Substitutions in a minibinder against a LysR substrate-binding domain

The target is a LysR substrate-binding domain-containing protein from Pseudomonadota.

Target sequence: MLLPKLTIFRQRYPDIRLELISESRFVNIIDERFDAGVRLGDEVDEGMVAVRITPDLEMVMVATPDHFLQYGFPQAPADLAGHPCIAYQFADGSLYQWELWQEGKAIKHRPQGQWVFSDSYMEAAAAKMGLGLAYVPEELVSDELERGILIQVLKPYSHRLAGLYLYYPHRNVSPALRVVIDALKT

Starting binder: SLEELFKEADADYYKAIFSHKDGGEFTEEELEAIDEIIEELKKYFYVNAYFEDDKLYADIYNKKSQ

The predicted pose of the binder on its target:
């Protein structure tokens, strides 16, 4: 297992900064072969189509109790500065900006930290190991929240996101891409 | 499943970047430690490591991607 080995290494050598970026084989194949991408949310540039491939996601901001003992419990989105965060990276290399609500206004926080993944399961796993603050779908961490292994913060500011979408140009899709779209829409 | 949440998710490729927290040079002890972790990773992954601008980069390919 990669994460446990790297975590032990980082703990022993705290002056070494380690960034880990991962890519899903599925996302890589889609991007390379079909001129299509996978991303969170249904917001797309003009000329693109977005097809929903997962349900909407109830998002929770979580970390271990020890994380909050070290960095404090944030009471508002502005308090997120200084927290090491676990980030999500889209196939195009851009980072998901954490979308929150404050007083009816949409705001975004750029996560900063050593850990970047293109897979929400890896983000949740990293959070459970105490590697930082994460903003992930609740279903990935619901048991850990119930058991107190993870603590949710900023619940009033968190919201439901549109899930993963496949996006591609409006043009007639190739037969191969159509098969992929049909397999994923369910 | 919940069991899958405690396992490292399969990925085809990882990029690891090792740097000193202050942007400085690694000590000899730190370089030896990085070499040890790279060699440990090679037991489970295909690893290509190189040094550039006082940082060590490692391209890590999952051997289970077949």
């Amino acid at each position: 297992m990669l994460l446990p080995k790297l975590t032990i290494f980082r703990q022993r050598y705290p002056d070494i900064r380690l960034e880990l970026i991962s890519e899903s084989r599925f996302v890589n194949i889609i991007d390379e072969r079909f001129d299509a991408g996978v991303r969170l949310g249904d917001e797309v540039d003009e000329g693109m189509v977005a097809v929903r491939i997962t349900p909407d996601l109830e998002m929770v901001m979580v970390a271990t109790p020890d994380h909050f003992l070290q960095y404090g419990f944030p009471q508002a989105p502005a308090d997120l500065a200084g927290h090491p965060c676990i980030a999500y990276q889209f196939a195009d290399g851009s980072l998901y900006q954490w979308e929150l609500w404050q007083e009816g206004k949409a705001i975004k926080h750029r996560p900063q930290g050593q850990w970047v993944f293109s897979d929400s399961y890896m983000e949740a796993a990293a959070a459970k190991m105490g590697l930082g603050l994460a903003y992930v779908p609740e279903e990935l961490v619901s048991d850990e929240l119930e058991r107190g292994i993870l603590i949710q913060v900023l619940k009033p500011y968190s919201h439901r996101l549109a899930g993963l979408y496949l996006y591609y140009p409006h043009r007639n899709v190739s037969p191969a891409l159509r098969v992929v779209i049909d397999a994923l829409k369910t | 499943s919940l069991e899958e949440l405690f396992k490292e998710a399969d990925a085809d490729y990882y990029k690891a970047i090792f740097s000193h927290k202050d942007g400085g040079e690694f000590t000899e002890e730190e370089l030896e430690a990085i070499d040890e972790i790279i060699e440990e990773l090679k037991k489970y992954f295909y690893v290509n490591a190189y040094f550039e601008d006082d940082k060590l980069y490692a391209d890590i390919y999952n051997k289970k991607s077949q």

All structures and outcomes here come from model predictions, and none has been measured experimentally.

The first variant, Asp12→Tyr + Ile17→Glu + Ser19→Glu, is predicted to impair binding. In the starting design, the binder's loop residue Asp12 lies against target Arg25, while its Ile17 and Ser19 form backbone hydrogen bonds with target Glu19 and Arg17. The variant has no reliable placement. Losing an acid beside Arg25 or adding one opposite Glu19 could each hurt, but the effects cannot be separated. The starting design remains the template, the best so far.

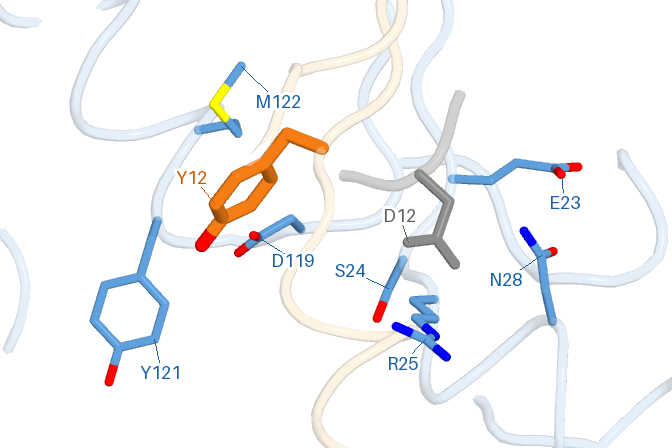
Asp12→Tyr overlaid on the earlier pose near target Glu23, Ser24 and Arg25, with the old side chain gray, the new one orange and target residues blue. Each close-up shows one of several predicted models, with close polar atoms joined by dashes; the discussion ignores those that don't recur across predictions.

Asp12→Leu + Tyr13→Phe + Ile37→Leu is expected to be a weaker binder and is dropped. Binder Tyr13 pairs its backbone with target Glu23, and Ile37, in the second helix, rests on target Phe9. Again the model cannot place the variant convincingly. Both variants so far remove Asp12, which suggests its charge matters, though neither isolates it.

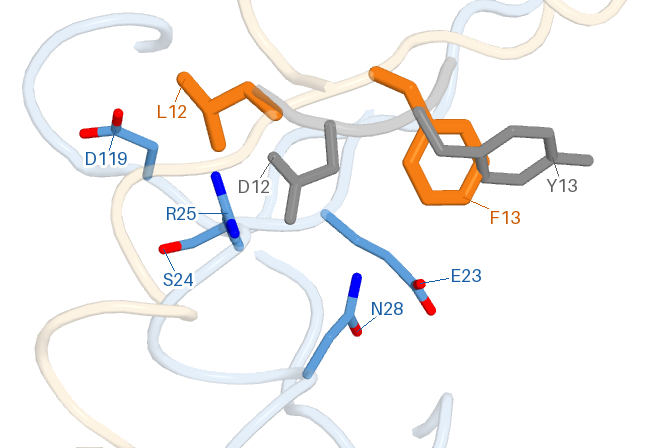
Tyr13→Phe and Asp12→Leu overlaid on the earlier pose near target Glu23, Ser24 and Arg25.

Leu41→Val is predicted to improve binding greatly. In the binder's second helix, Leu41 touches target Leu2 and Lys5, whereas valine touches only Leu2. Binder Phe18 trades target Ile16 for Leu6, and binder Leu2 and Glu3 reach target Glu139. The shorter side chain may let the surrounding surfaces settle together better. This becomes the template.

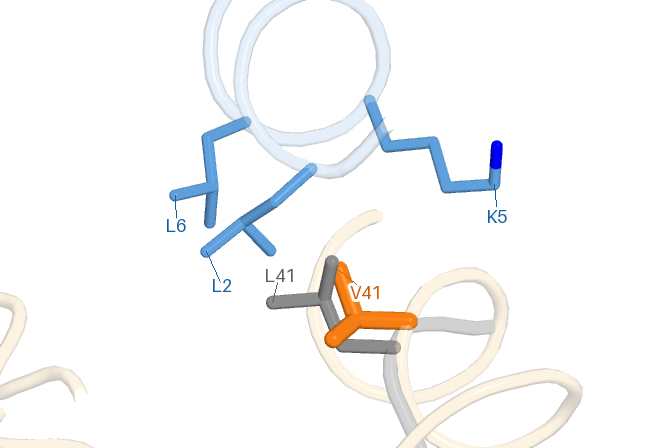
Leu41→Val with target Leu2, Lys5 and Leu6.

Phe18→Met makes the design much less likely to bind, by the model. From the binder's first strand, Phe18 sits against target Leu6, Phe9 and Leu18. With methionine, no dependable pose emerges. A flexible chain probably fills this hydrophobic patch less well than a broad ring, so Phe18 stays.

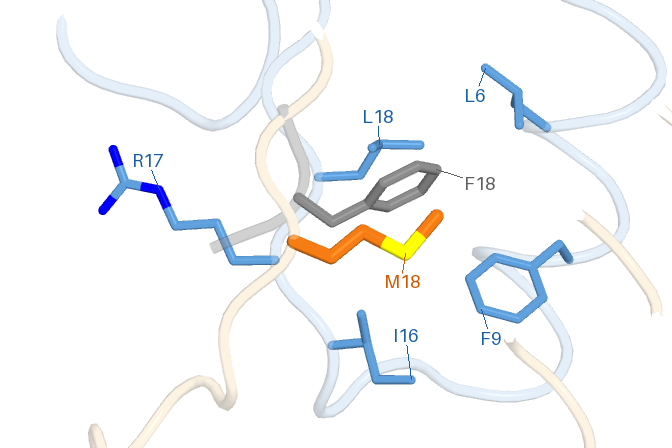
Phe18→Met with target Leu6, Phe9 and Leu18.

Ala16→Glu is predicted to destabilize the complex severely. Alanine, on the same binder strand, only grazes target Leu18, Glu19 and Leu20, and the glutamate variant cannot be placed with confidence. A larger, charged group presumably fits poorly beside two leucines and another acid. The template keeps alanine.

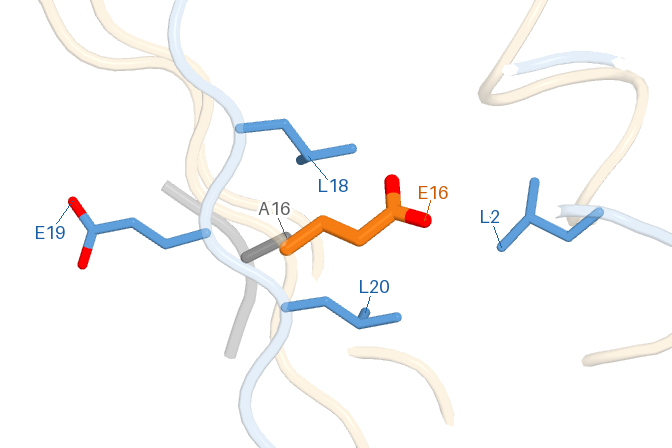
Ala16→Glu with target Leu18, Glu19 and Leu20.

Glu8→Ala is predicted to be harmless, with no real gain. The binder's loop glutamate brushes target Ser24, Arg25 and Phe26, while alanine meets target Tyr121 in a shifted pose. Binder Leu5 and Phe6 find new hydrophobic partners, but the contacts with target Glu139 disappear. These changes may cancel out, and the template stands.

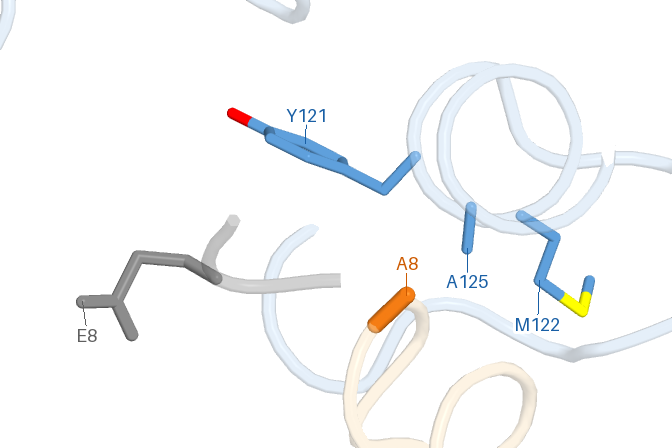
Glu8→Ala near target Tyr121, Met122 and Ala125, with the old binder overlaid on the new pose.

With Leu5→Glu + Phe26→Met + Phe45→Ser, the design is expected to be a far weaker binder. Binder Leu5 and Phe45 cover target Phe26 and Leu2, respectively; their polar replacements hold no lasting contact, and the pose moves. Binder Met26 still meets target Ile16, as the phenylalanine does. The lost hydrophobic contacts are plausible causes, though neither is tested alone. None of the three is kept.

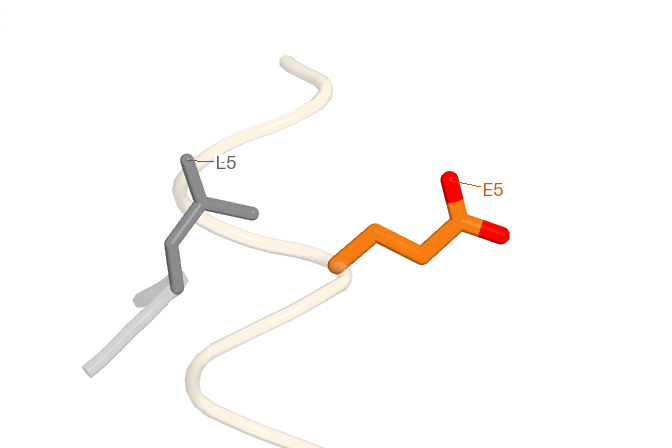
Leu5→Glu with the old binder overlaid on the new pose, and no target residue near enough to draw.

Glu29→Ser leaves predicted binding about the same. Either side chain, in the binder's second helix, only skims target Tyr13, so this position seems peripheral. A hydrogen bond from binder Glu3 to target Glu139 goes without evident cost. The template is unchanged.

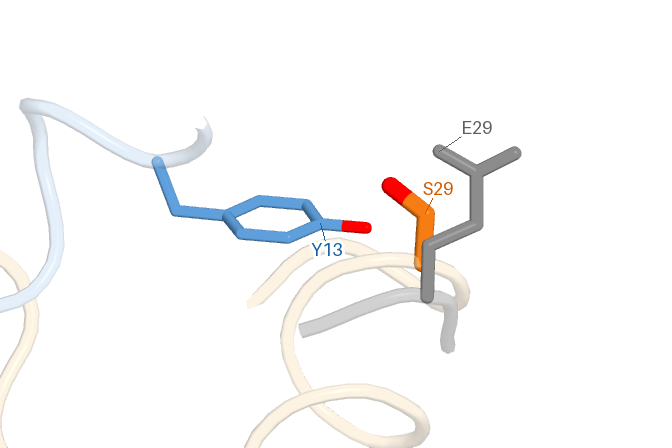
Ile's neighbor-free view is not used here; Glu29→Ser is shown with target Tyr13.

Ile17→Thr is predicted to be helpful. The binder's backbone hydrogen bond to target Glu19 persists, and binder Val41 gains contact with target Leu6. Threonine retains the branched shape that suits a strand, and its hydroxyl may be a better neighbor for the glutamate, although no new side-chain bond appears. The template now carries Val41 and Thr17.

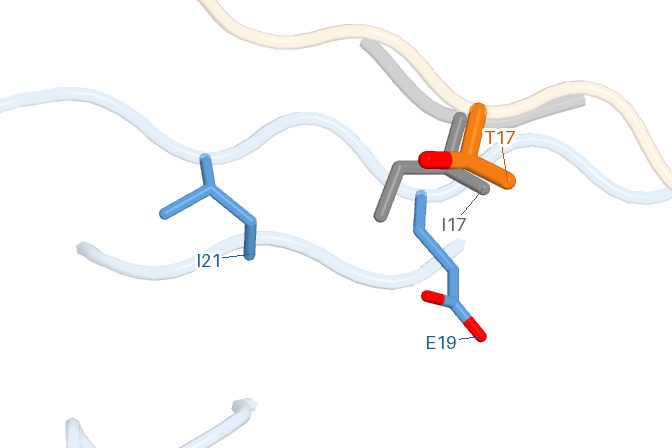
Ile17→Thr with target Glu19 and Ile21.

Leu5→Ile + His20→Lys + Glu40→Asp is predicted to be very harmful and is set aside. Binder position 5 loses its hold on target Phe26, and Lys20 hardly reaches target Asp15, which histidine lies against. Binder Asp40 touches target Lys5, where glutamate has no stable contact. The hydrogen bond from binder Asp10 to target Arg25 also goes. The damage is too scattered to pin on one substitution.

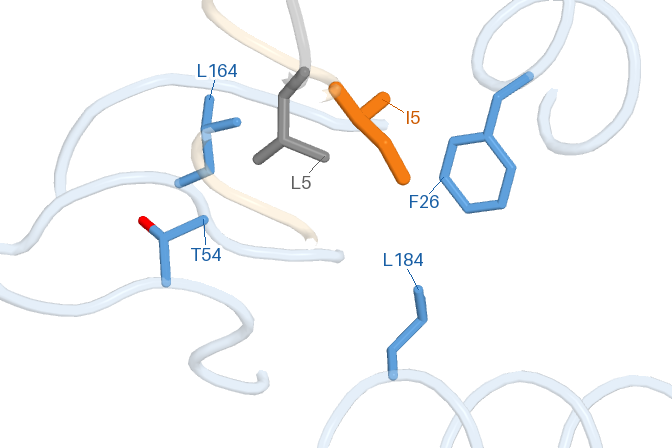
Leu5→Ile with target Phe26, Thr54, Leu164 and Leu184.

Leu5→Ile alone is predicted to make little difference. In the binder's first helix, isoleucine keeps the contact with target Phe26, adds Ile53 and Leu164, and makes a backbone hydrogen bond to Ser24. Extra contacts evidently need not bring a gain, and Leu5 stays. The previous loss therefore probably involves the other substitutions or the combination.

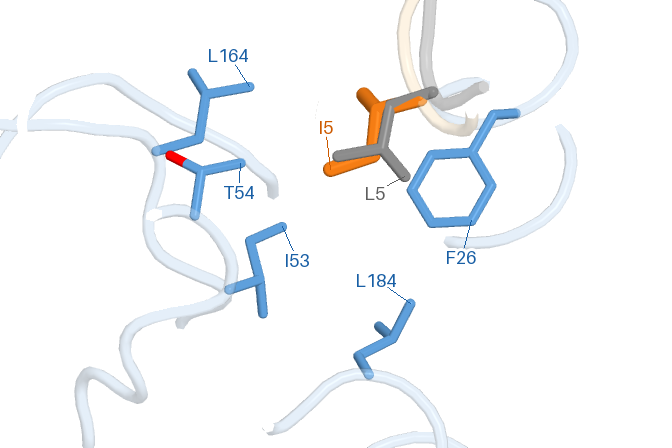
Leu5→Ile with target Phe26, Ile53 and Leu164.

The model finds Lys21→Leu + Phe26→Val + Glu29→Tyr less likely to bind. Binder Leu21 preserves lysine's backbone bond and packing with target Asp15 and adds Arg17, while Tyr29 settles against target Tyr13. However, Val26 scarcely reaches target Ile16, which the binder's phenylalanine covers. That loss, or removing a positive charge near Asp15, may outweigh the gains. The variant is not adopted.

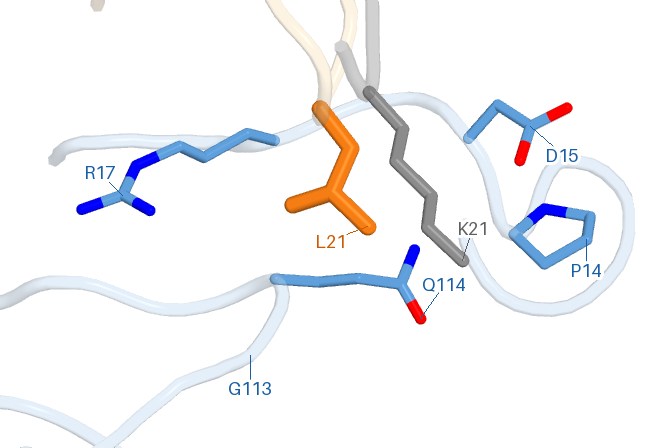
Lys21→Leu with target Asp15 and Arg17.

Lys21→Met is predicted to destabilize the complex. In this binder loop, methionine retains the contacts with target Asp15 and extends to Arg17, Gly113 and Gln114. But the pose shifts, separating binder Tyr14, Glu30 and Val41 from target Leu2, Tyr13 and Leu6, respectively. The local gain may not repay those losses, and the template stays as it is.

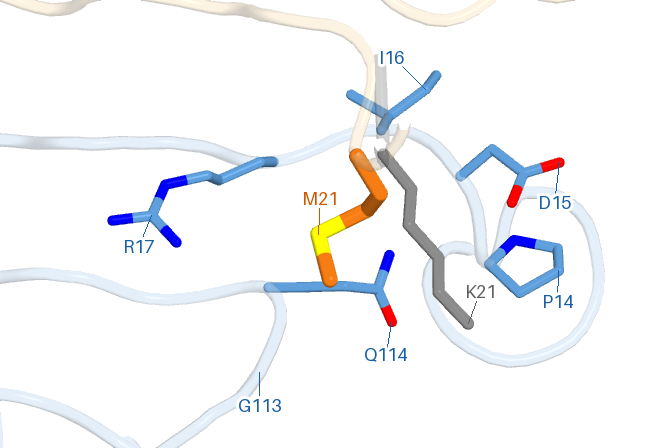
Lys21→Met with target Asp15, Arg17, Gly113 and Gln114.

Phe51→Ile is predicted to impair binding sharply. Neither residue, in the binder's second strand, touches the target consistently. Yet the pose changes, and binder Asp10, Tyr14 and His20 lose target Arg25, Leu2 and Asp15, respectively. Direct contacts do not explain this; the ring may support the binder's own fold. Phe51 is retained.

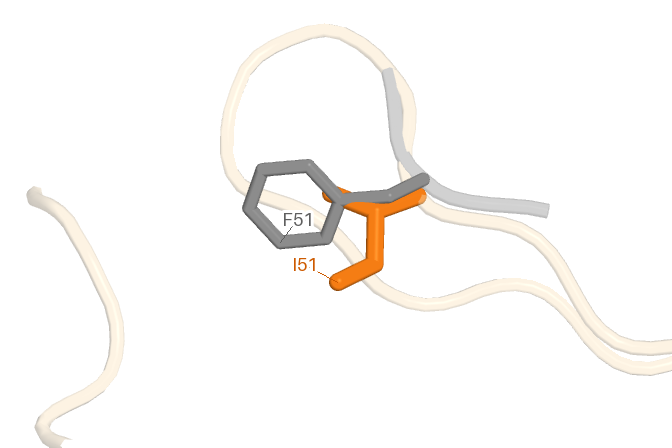
Phe51→Ile, with no target residue near enough to draw.

Ala11→Asn is expected to give a much weaker binder. The binder's loop alanine lightly touches target Ser22 and Glu23, and asparagine also brushes Ser24, Arg25 and Asp119 without a firm interaction. Binder Tyr13 gains a backbone bond to target Glu23, but binder Tyr14, Val41 and Tyr44 lose contacts with the target's first helix. The bulkier residue may disturb how the binder sits, so alanine remains.

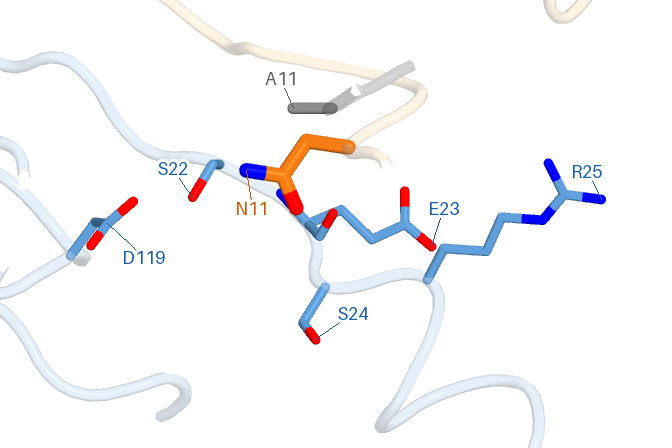
Ala11→Asn with target Ser22, Glu23, Ser24, Arg25 and Asp119.

For Phe18→Ile, the prediction is a large loss of binding. Isoleucine still reaches target Phe9 and Leu18 but misses Leu6, which also loses binder Ile37 and Val41. Together with the methionine result, this suggests that the site needs phenylalanine's size and shape as well as hydrophobicity. The template keeps Phe18.

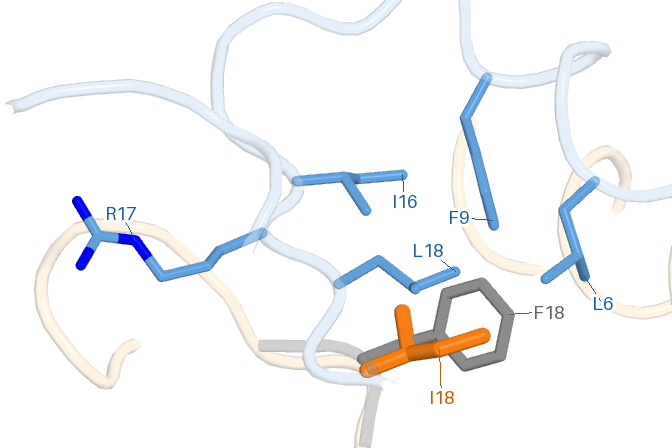
Phe18→Ile with target Leu6, Phe9 and Leu18.

Lys21→Met + Glu40→Asp + Tyr46→Asp is predicted to stabilize the complex. Binder Met21 again adds target Arg17, Gly113 and Gln114 to its Asp15 contacts. Asp40 forms a salt bridge with target Lys5 that glutamate does not make, while binder position 46 has no persistent target contact either way. Binder Glu30 and Val41 lose target Tyr13 and Leu6. The salt bridge may help, but Met21 alone is predicted to hurt and Asp40 also appears in an unfavorable variant, so the credit belongs to the combination. All three are carried forward.

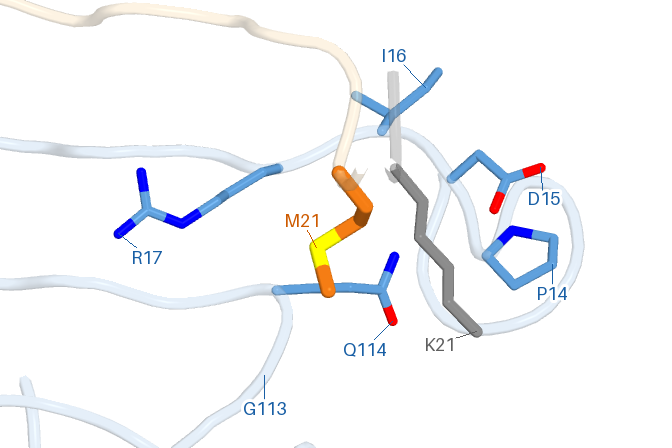
Lys21→Met with target Asp15, Arg17, Gly113 and Gln114.

The best design overall therefore carries Ile17→Thr + Lys21→Met + Glu40→Asp + Leu41→Val + Tyr46→Asp. It is predicted to bind far better than the start, with a confidently modelled interface.

Final binder: SLEELFKEADADYYKATFSHMDGGEFTEEELEAIDEIIEDVKKYFDVNAYFEDDKLYADIYNKKSQ

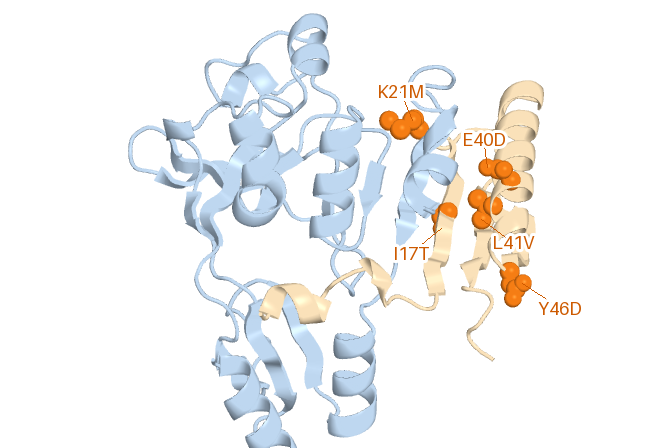
The whole final complex, with the target pale blue, the binder pale orange and side chains that differ from the start as orange spheres.

Against this target, the predictions favor a binder strand whose positions 15, 17, 19 and 21 pair through the backbone with target Ile21, Glu19, Arg17 and Asp15. That strand does best with small Ala16, polar and branched Thr17, and aromatic Phe18 against target Phe9 and Leu18. Binder Tyr14, Ile37, Val41 and Phe45 cover the target's first helix, with valine clearly preferred to leucine at 41. Hydrophobic binder residues 5 and 6 meet target Phe26, and binder Phe26 covers target Ile16. Binder Asp12 and Asp40 complement target Arg25 and Lys5, although their individual contributions are untested.

The predictions argue against replacing binder Phe18 with methionine or isoleucine, putting glutamate at 16 or asparagine at 11, shrinking Phe51 to isoleucine, or adopting Met21 alone. Binder positions 8 and 29 look more tolerant. Overall, the model favors substitutions that preserve the strand pairing and the hydrophobic fit around it.